Building a nanobody against a DUF2283 domain protein

The target was a small protein containing DUF2283, a domain of unknown function. Its binding site combined an exposed strand, a short helix and nearby loops, with a largely nonpolar surface bordered by charged residues.

Target sequence: MKLHVVYNKDGDIVAAARVDTTAPVRIRPNADEQAGHRAADVYVPAEYHHYDLAGVCQNLKVDVKSKSPDLKPKD

Starting nanobody: EVQLVESGGGLVQPGGSLRLSCAASGSLSNIYSMAWYRQAPGKGRELVAGITRGGSTNYADSVKGRFTISRDNAKNTLYLQMNSLRPEDTAVYYCAFMDYDPEIEIVRKYWGQGTLVTVSS

Predicted complex (target, then binder):
């Protein structure tokens, strides 16, 4: 499962869209640079593949450590 | 366009109570969840309480038994009843709604501007 995520400086997901081949409409939310938002394409880790898009955004955040934007559990 | 407006913040003594409100302007038809967050000076934003579309609630351990999240679907309003307030509860409180459109598989979170709660003698 591949997502286009928009996240804030703390890694909280503020918008997300599914961008893999199963998406019926290819809409990508834009990062609002004035609000300090960033965007990235990320893969959902295998242990969370049972989530739908809403479940991913509810339970995961972006790891804002420097090397690569990966998803991790909240708290 | 959805906008969220918090109210009910202010200055209160330890042991006191406040009730926060978050009103949504616009039509929200696909709300997946609503939540209150807070951010104390010099700290990150943390979850305080959440409520799902089905009515399930969750609370941060630090507020369990003192805070109650609720909503009024007829008024599109989210509430946080805060009792037995402590100085550690001092923060800017933000409401957030998570909207999910499963037909196009997009999630958007909306945030309010925040309301300041100060717990001090």
């Amino acid at each position: 499962m591949k997502l286009h995520v928009v996240y804030n400086k703390d890694g909280d997901i503020v918008a997300a869209a599914r961008v893999d081949t199963t998406a019926p409409v290819r809409i990508r939310p834009n990062a609002d640079e004035q609000a300090g938002h960033r965007a990235a394409d990320v893969y959902v880790p295998a242990e969370y593949h049972h989530y739908d898009l809403a479940g991913v955004c509810q339970n995961l955040k972006v790891d804002v450590k420097s090397k690569s934007p990966d998803l991790k559990p909240k708290d | 366009e959805v906008q969220l407006v918090e109210s009910g913040g202010g200055l209160v003594q330890p042991g006191g109570s406040l009730r926060l409100s978050c009103a949504a302007s616009g039509s929200l038809s696909n709300i997946y969840s609503m939540a209150w967050y807070r951010q104390a000076p010099g700290k990150g934003r943390e979850l305080v309480a959440g409520i799902t579309r089905g009515g399930s609630t969750n609370y941060a351990d630090s507020v369990k038994g003192r805070f109650t999240i609720s909503r009024d679907n007829a008024k599109n309003t989210l509430y946080l009843q805060m009792n037995s307030l402590r100085p550690e509860d001092t923060a800017v409180y933000y409401c957030a709604f998570m909207d999910y459109d499963p037909e196009i598989e997009i999630v958007r979170k909306y945030w309010g501007q925040g309301t300041l709660v100060t717990v001090s003698s």

Residues are numbered sequentially along each chain, without an antibody scheme. The structures and binding effects described here were all predicted, and none was measured.

The binder's CDR3 loop paired with the target strand, making backbone hydrogen bonds to V14, A16 and R18, while CDR1 and CDR3 side chains covered the helix at L53, A54, C57 and Q58. Each mutant was built on the best design so far, called the reference. All substitutions were in the binder.

The first mutant was M98I/I106L. M98 had rested on the target's A54, C57 and Q58, and I106 on its A17 and I27. With both introduced, binding was predicted to weaken. No reliable pose emerged, leaving it unclear why such conservative changes hurt.

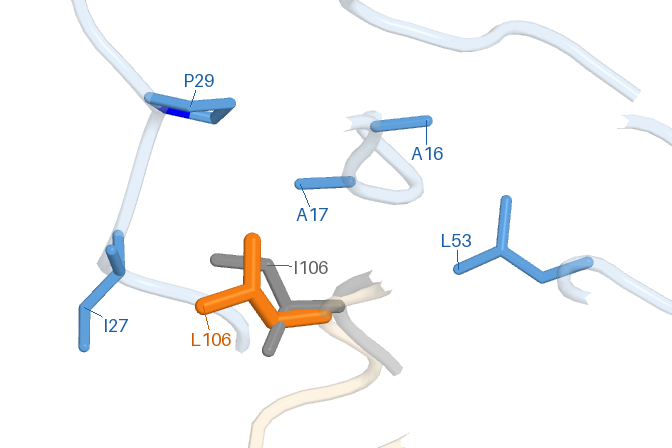
I106L near target A17, I27 and P29, with the old side chain gray, the new one orange and target residues blue. These views use one predicted model apiece and draw its polar contacts as dashes; a bond that most other predictions lack is treated as absent in the text.

Y100H/V107N changed two residues lying against the target's L53 and A54, with V107 also reaching C57. Its predicted affinity trailed the reference's by a wide margin. The model could not place it confidently, and polar side chains probably suited this greasy patch poorly.

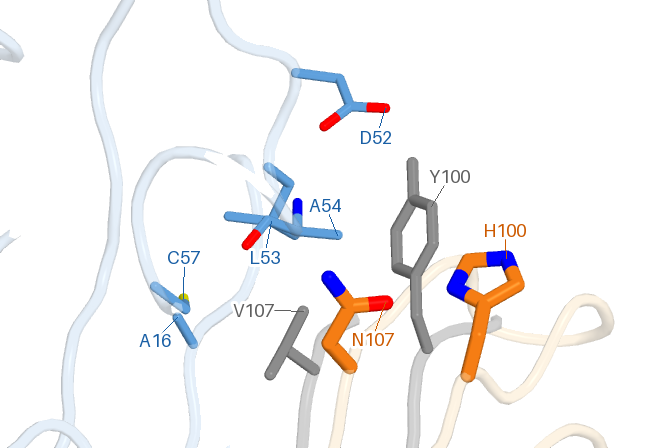
V107N and Y100H, laid onto the reference pose, near target A16, L53, A54 and C57.

In Y32D/E105G, the old tyrosine had touched the target's A54 and Q58, and the glutamate had formed a salt bridge with its R18. The modelled hold loosened greatly, and the pose became uncertain. Glycine cannot form a salt bridge and may also have made the paired strand too flexible.

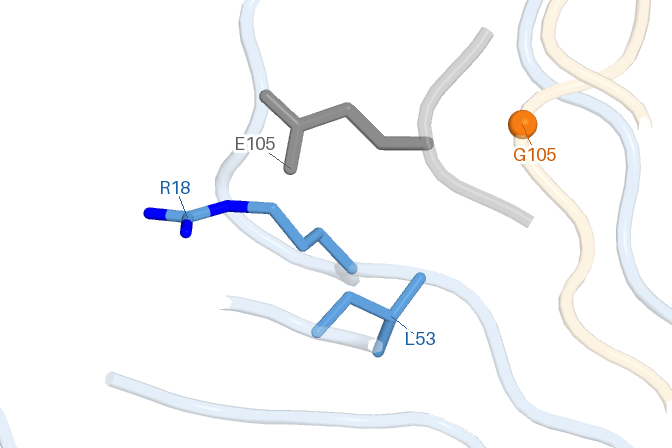
E105G near target R18 and L53.

Y100G/K109I replaced the ring over the target helix and a lysine that lay on the target's V14, near its like-charged K74. This binder was expected to grip more loosely than the reference. Its position was unresolved, though losing the ring was a plausible cost.

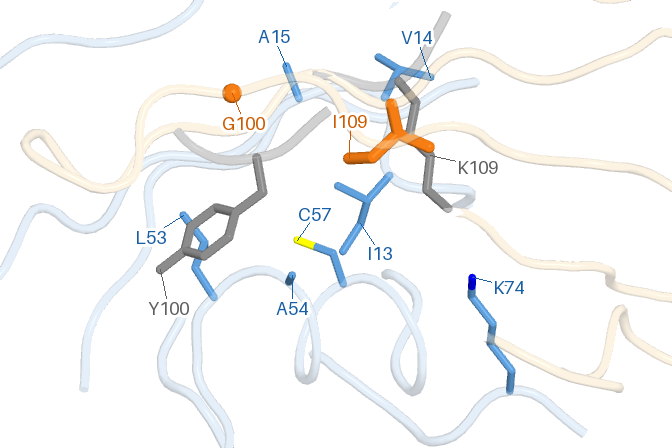
K109I and Y100G near target V14, L53, A54 and K74.

M98I/K109I again altered the methionine on the target helix and the lysine on its strand. Binding was predicted to stay about the same, so the reference stood. I109 kept the backbone bond to the target's V14 and added contact with I13 and C57, whereas I98 touched only Q58. A gain and a loss may have cancelled.

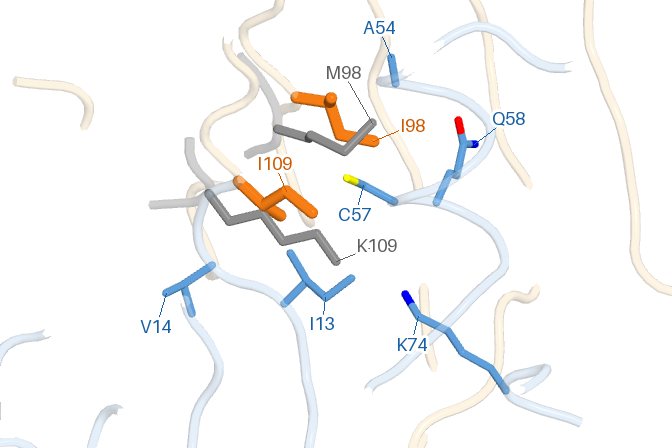
K109I and M98I near target I13, V14, C57 and Q58.

Y100S/R108M exchanged the tyrosine on the target's L53 and A54 and an arginine that only grazed its V14, A15 and P29. Computed affinity fell far short of the reference's. There was no trustworthy pose, but serine would cover little of the helix.

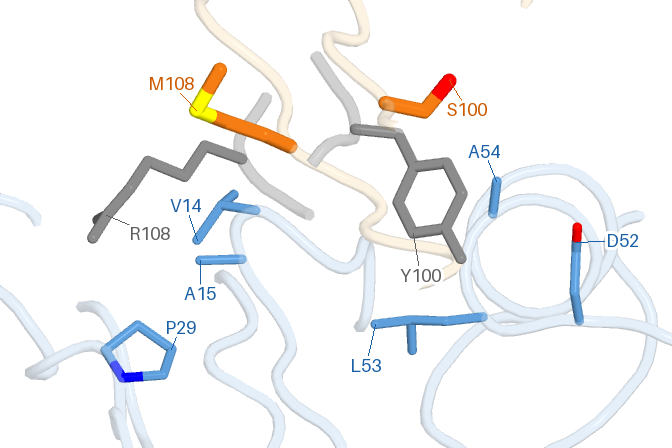
R108M and Y100S, laid onto the reference pose, near target A15, P29, L53 and A54.

S33Y/E105I/K109W came next. S33 had hydrogen-bonded to the target's Q58, E105 had paired with R18, and K109 had lain on V14. The predicted hold slackened sharply, with no settled pose. Added bulk or the missing charge pair could have been responsible.

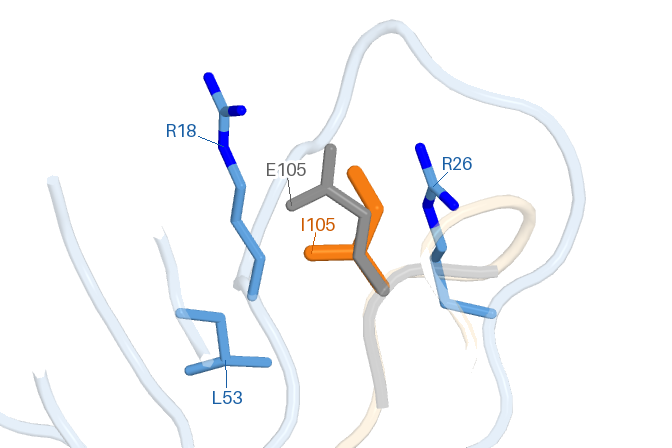
E105I near target R18, R26 and L53.

Y32F/E105N/R108Y altered residues at the target's helix, R18 and P29, respectively. Once these were made, the computed grip was looser than the reference's. The placement was doubtful, and neutralizing the partner of R18 was one possible cause.

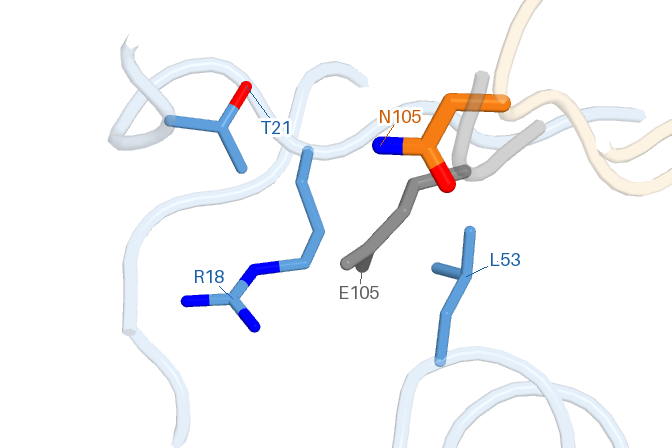
E105N near target R18, T21 and L53.

I106L/K109I combined changes to the residue on the target's A17 and I27 and the one on its V14. Binding was predicted to improve, and this mutant became the reference. L106 extended to the target's P29, while I109 contacted I13 and V14 without placing a positive charge near K74. The binder's framework joined in, Y37 bonding to the target's K74 and R45 pairing with its D12, although S33 lost its bond to Q58. Better nonpolar fit and less repulsion probably helped, but neither substitution was tested alone.

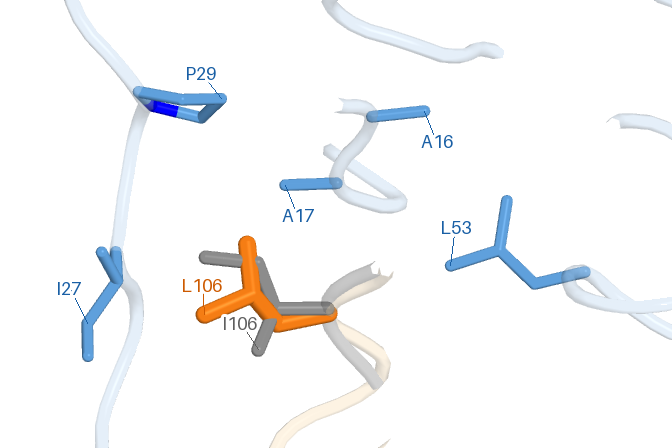
I106L near target A17, I27 and P29.

Y32F/Y100M/E105W replaced both tyrosines on the target's A54 and the glutamate at its R18. Predicted affinity lagged far behind the new reference's. With no dependable pose, the loss could not be assigned to any one change.

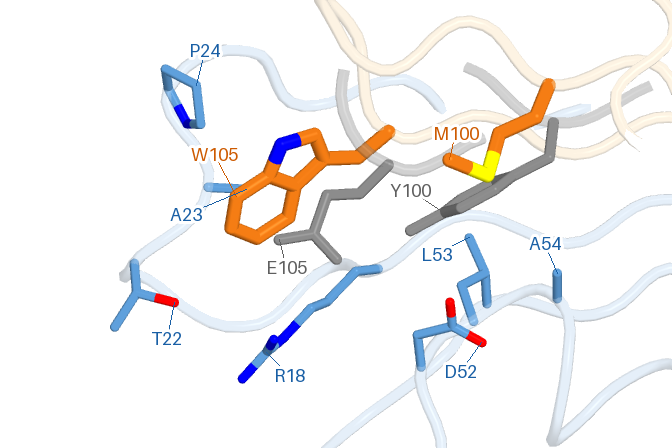
E105W and Y100M near target R18, L53 and A54.

Y100W/E105D/L106R changed residues touching the target's helix, R18 and I27, respectively. The modelled hold became much looser, and no convincing complex formed. Aspartate kept the charge with less reach, and arginine probably fitted badly among the target's A17, I27 and P29.

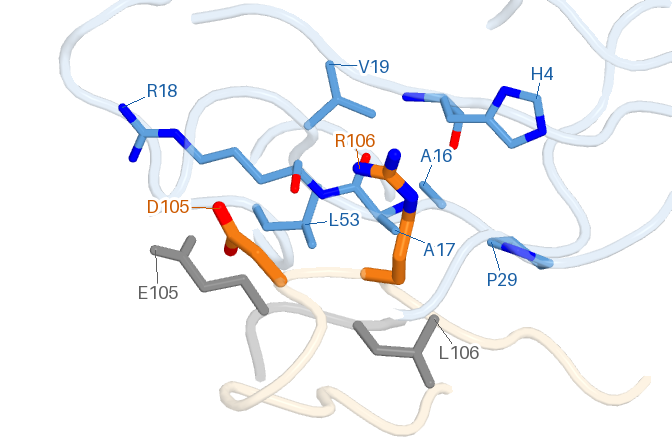
E105D and L106R, laid onto the reference pose, near target A17, R18 and P29.

In Y32S/L106M, the tyrosine had rested on the target's A54 and the leucine on its A17, I27 and P29. The binder was expected to grip less tightly than the reference. S32 made no lasting contact, and M106 kept I27 and P29 but lost A17, so reduced packing was the likely reason.

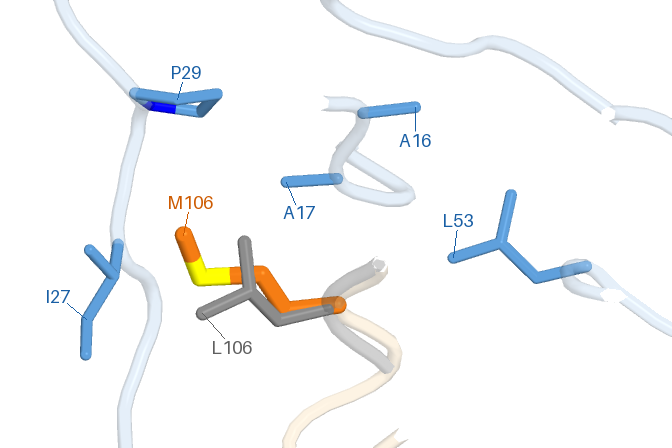
L106M near target A17, I27 and P29.

M34Q/Y100L/I109K involved a methionine with no consistent target contact, the tyrosine on the target helix, and the isoleucine on its I13 and V14. Binding was predicted to weaken severely, and the pose was unreliable. Restoring lysine may have revived the repulsion with the target's K74, alongside any cost from the other changes.

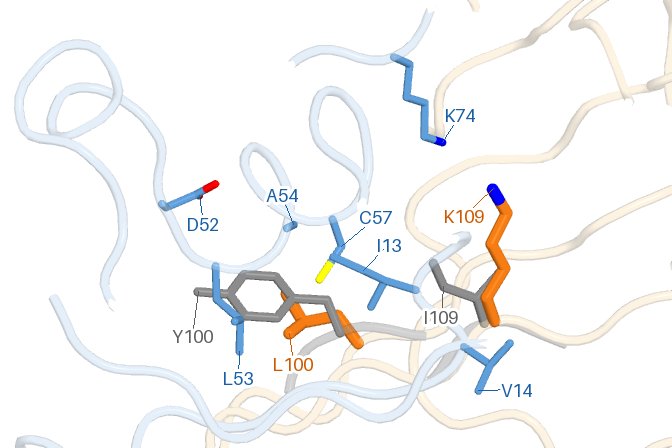
I109K and Y100L near target V14, L53, A54 and K74.

S33F/Y100I replaced a serine that now just brushed the target's Q58 and the tyrosine on its L53 and A54. Computed affinity was far below the reference's. No clear pose appeared, but the result hinted that nonpolar character alone was insufficient along the helix.

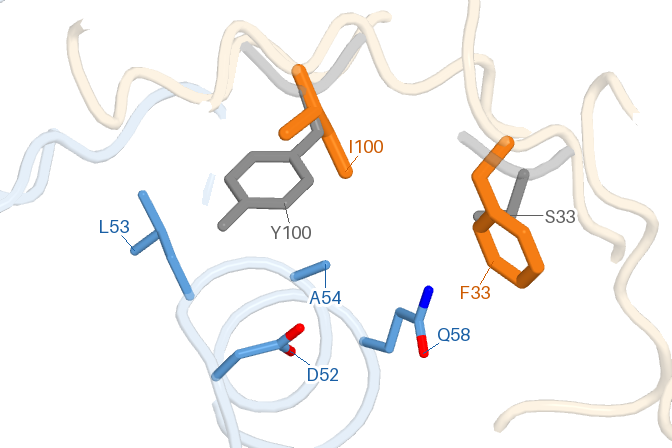
Y100I and S33F near target L53, A54 and Q58.

S33N/E105Y/L106E altered residues at the target's Q58, R18 and I27, respectively. The predicted hold loosened drastically, leaving the placement uncertain. The acid had moved from beside an arginine to a nonpolar patch, probably a poor trade.

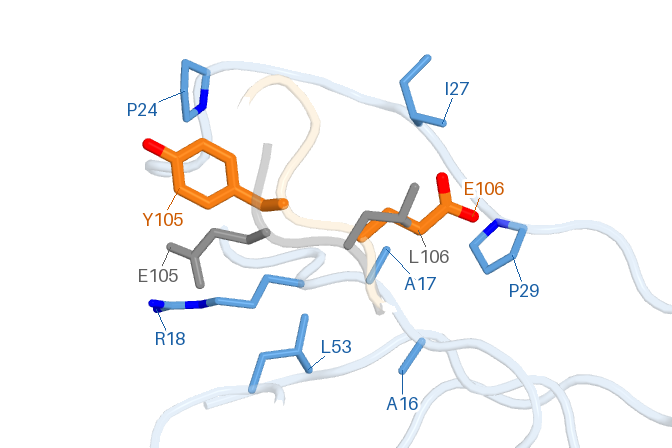
E105Y and L106E near target A17, R18, I27 and P29.

M98F/R108Y changed the methionine on the target's A54, C57 and Q58 and the arginine skimming its A15 and P29. The modelled grip was tighter than the reference's, so both were carried forward. F98 touched C57 and Q58, Y108 settled against A15 and P29, and the binder's Y32 gained a hydrogen bond to the target's D52. Aromatic rings often stack well on proline, which may explain part of the gain.

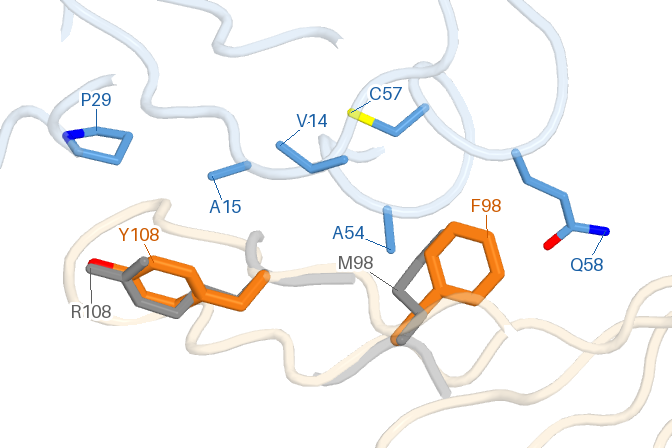
M98F and R108Y near target A15, P29, C57 and Q58.

Y100R/Y108E replaced one ring on the target's D52, L53 and A54 and another on its A15 and P29. Binding was predicted to become much weaker. The pose could not be trusted, but charges probably suited these mostly nonpolar surfaces badly.

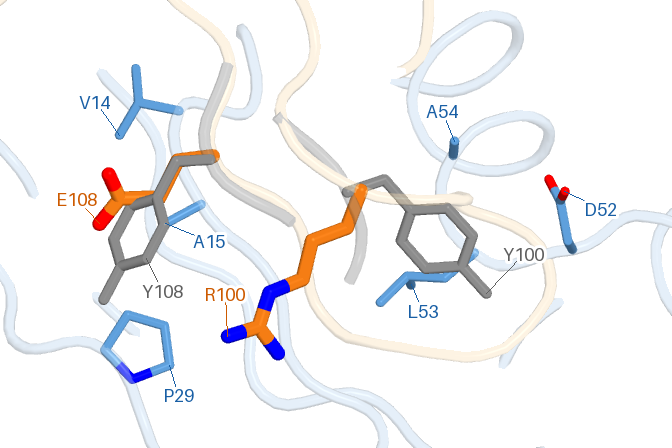
Y108E and Y100R, laid onto the reference pose, near target A15, P29, D52 and L53.

In Y32H/G50E/Y100W, Y32 had bonded to the target's D52, G50 had lightly touched its Q58, and Y100 had covered D52 through A54. Predicted affinity trailed far behind the reference's. H32 lost the D52 bond, E50 still hardly met Q58, and W100 retained the tyrosine's contacts. These modest differences did not explain so large a drop.

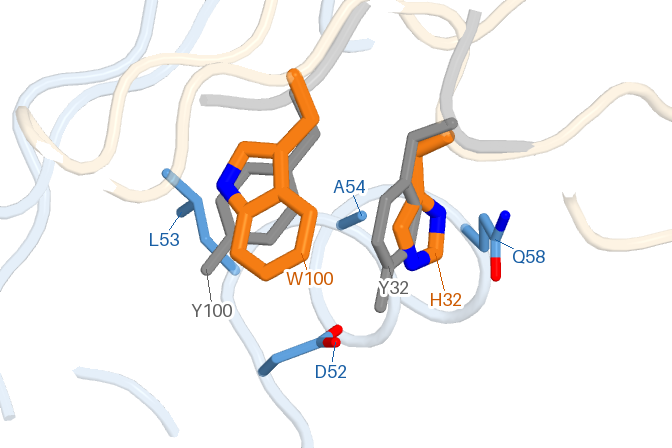
Y100W and Y32H near target D52, L53, A54 and Q58.

T52S/F98L/D99L changed the phenylalanine on the target's C57 and Q58, plus two residues without stable target contacts. The predicted hold tightened, making this the reference. L98 reached A54 as well as C57 and Q58, and the binder's V107 regained a contact with C57 that the previous reference had lacked, though Y32 lost its D52 bond. Leucine may have fitted the helix better, but S52 and L99, still not engaging the target, could have helped by shaping the loops.

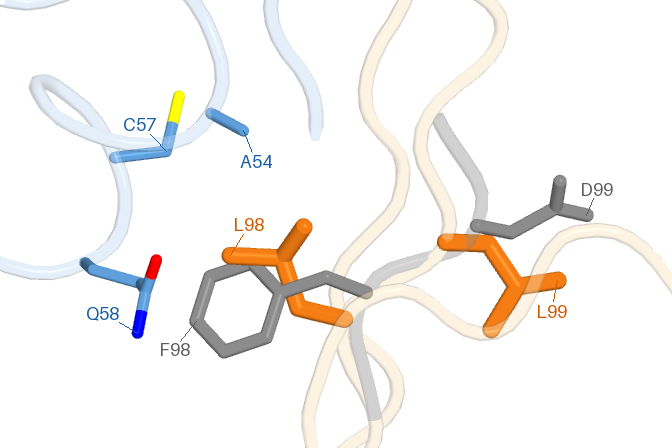
F98L and D99L near target A54, C57 and Q58.

That mutant was the best overall. It carried T52S/M98L/D99L/I106L/R108Y/K109I and was predicted to bind far better than the start, with a confidently modelled interface.

Final nanobody: EVQLVESGGGLVQPGGSLRLSCAASGSLSNIYSMAWYRQAPGKGRELVAGISRGGSTNYADSVKGRFTISRDNAKNTLYLQMNSLRPEDTAVYYCAFLLYDPEIELVYIYWGQGTLVTVSS

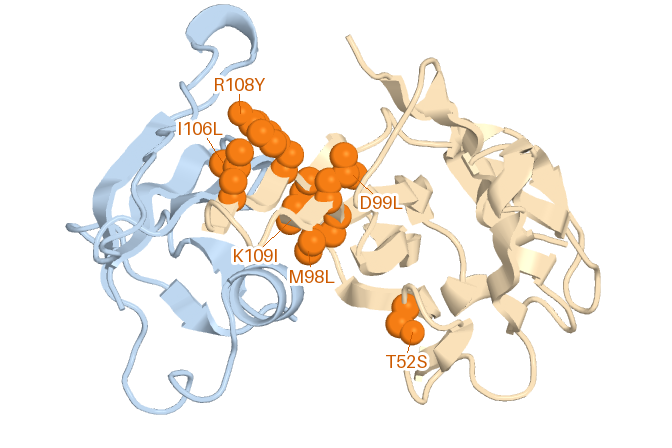
The final complex, with the target pale blue, the binder pale orange and side chains that differ from the start as orange spheres.

The predictions favored a CDR3 whose backbone paired with the target's V14, A16 and R18 through binder positions 109, 107 and 105. Around that pairing they favored nonpolar or aromatic side chains: L98 and V107 on the target helix, L106 and Y108 near its P29, and I109 on its I13 and V14. Polar framework contacts lined the edge, with binder Y37 meeting target K74 and binder R45 meeting target D12.

They also favored keeping Y32 and Y100 on the helix and E105 beside the target's R18. Every mutant that replaced one of these fared worse, although always with other substitutions present, and the E105 salt bridge was not evident in the final model. The changes to avoid, on this computed evidence, were charged or polar side chains at 106 and 107, an acid at 108, bulky rings at 33, and a positive charge at 109 near the target's K74.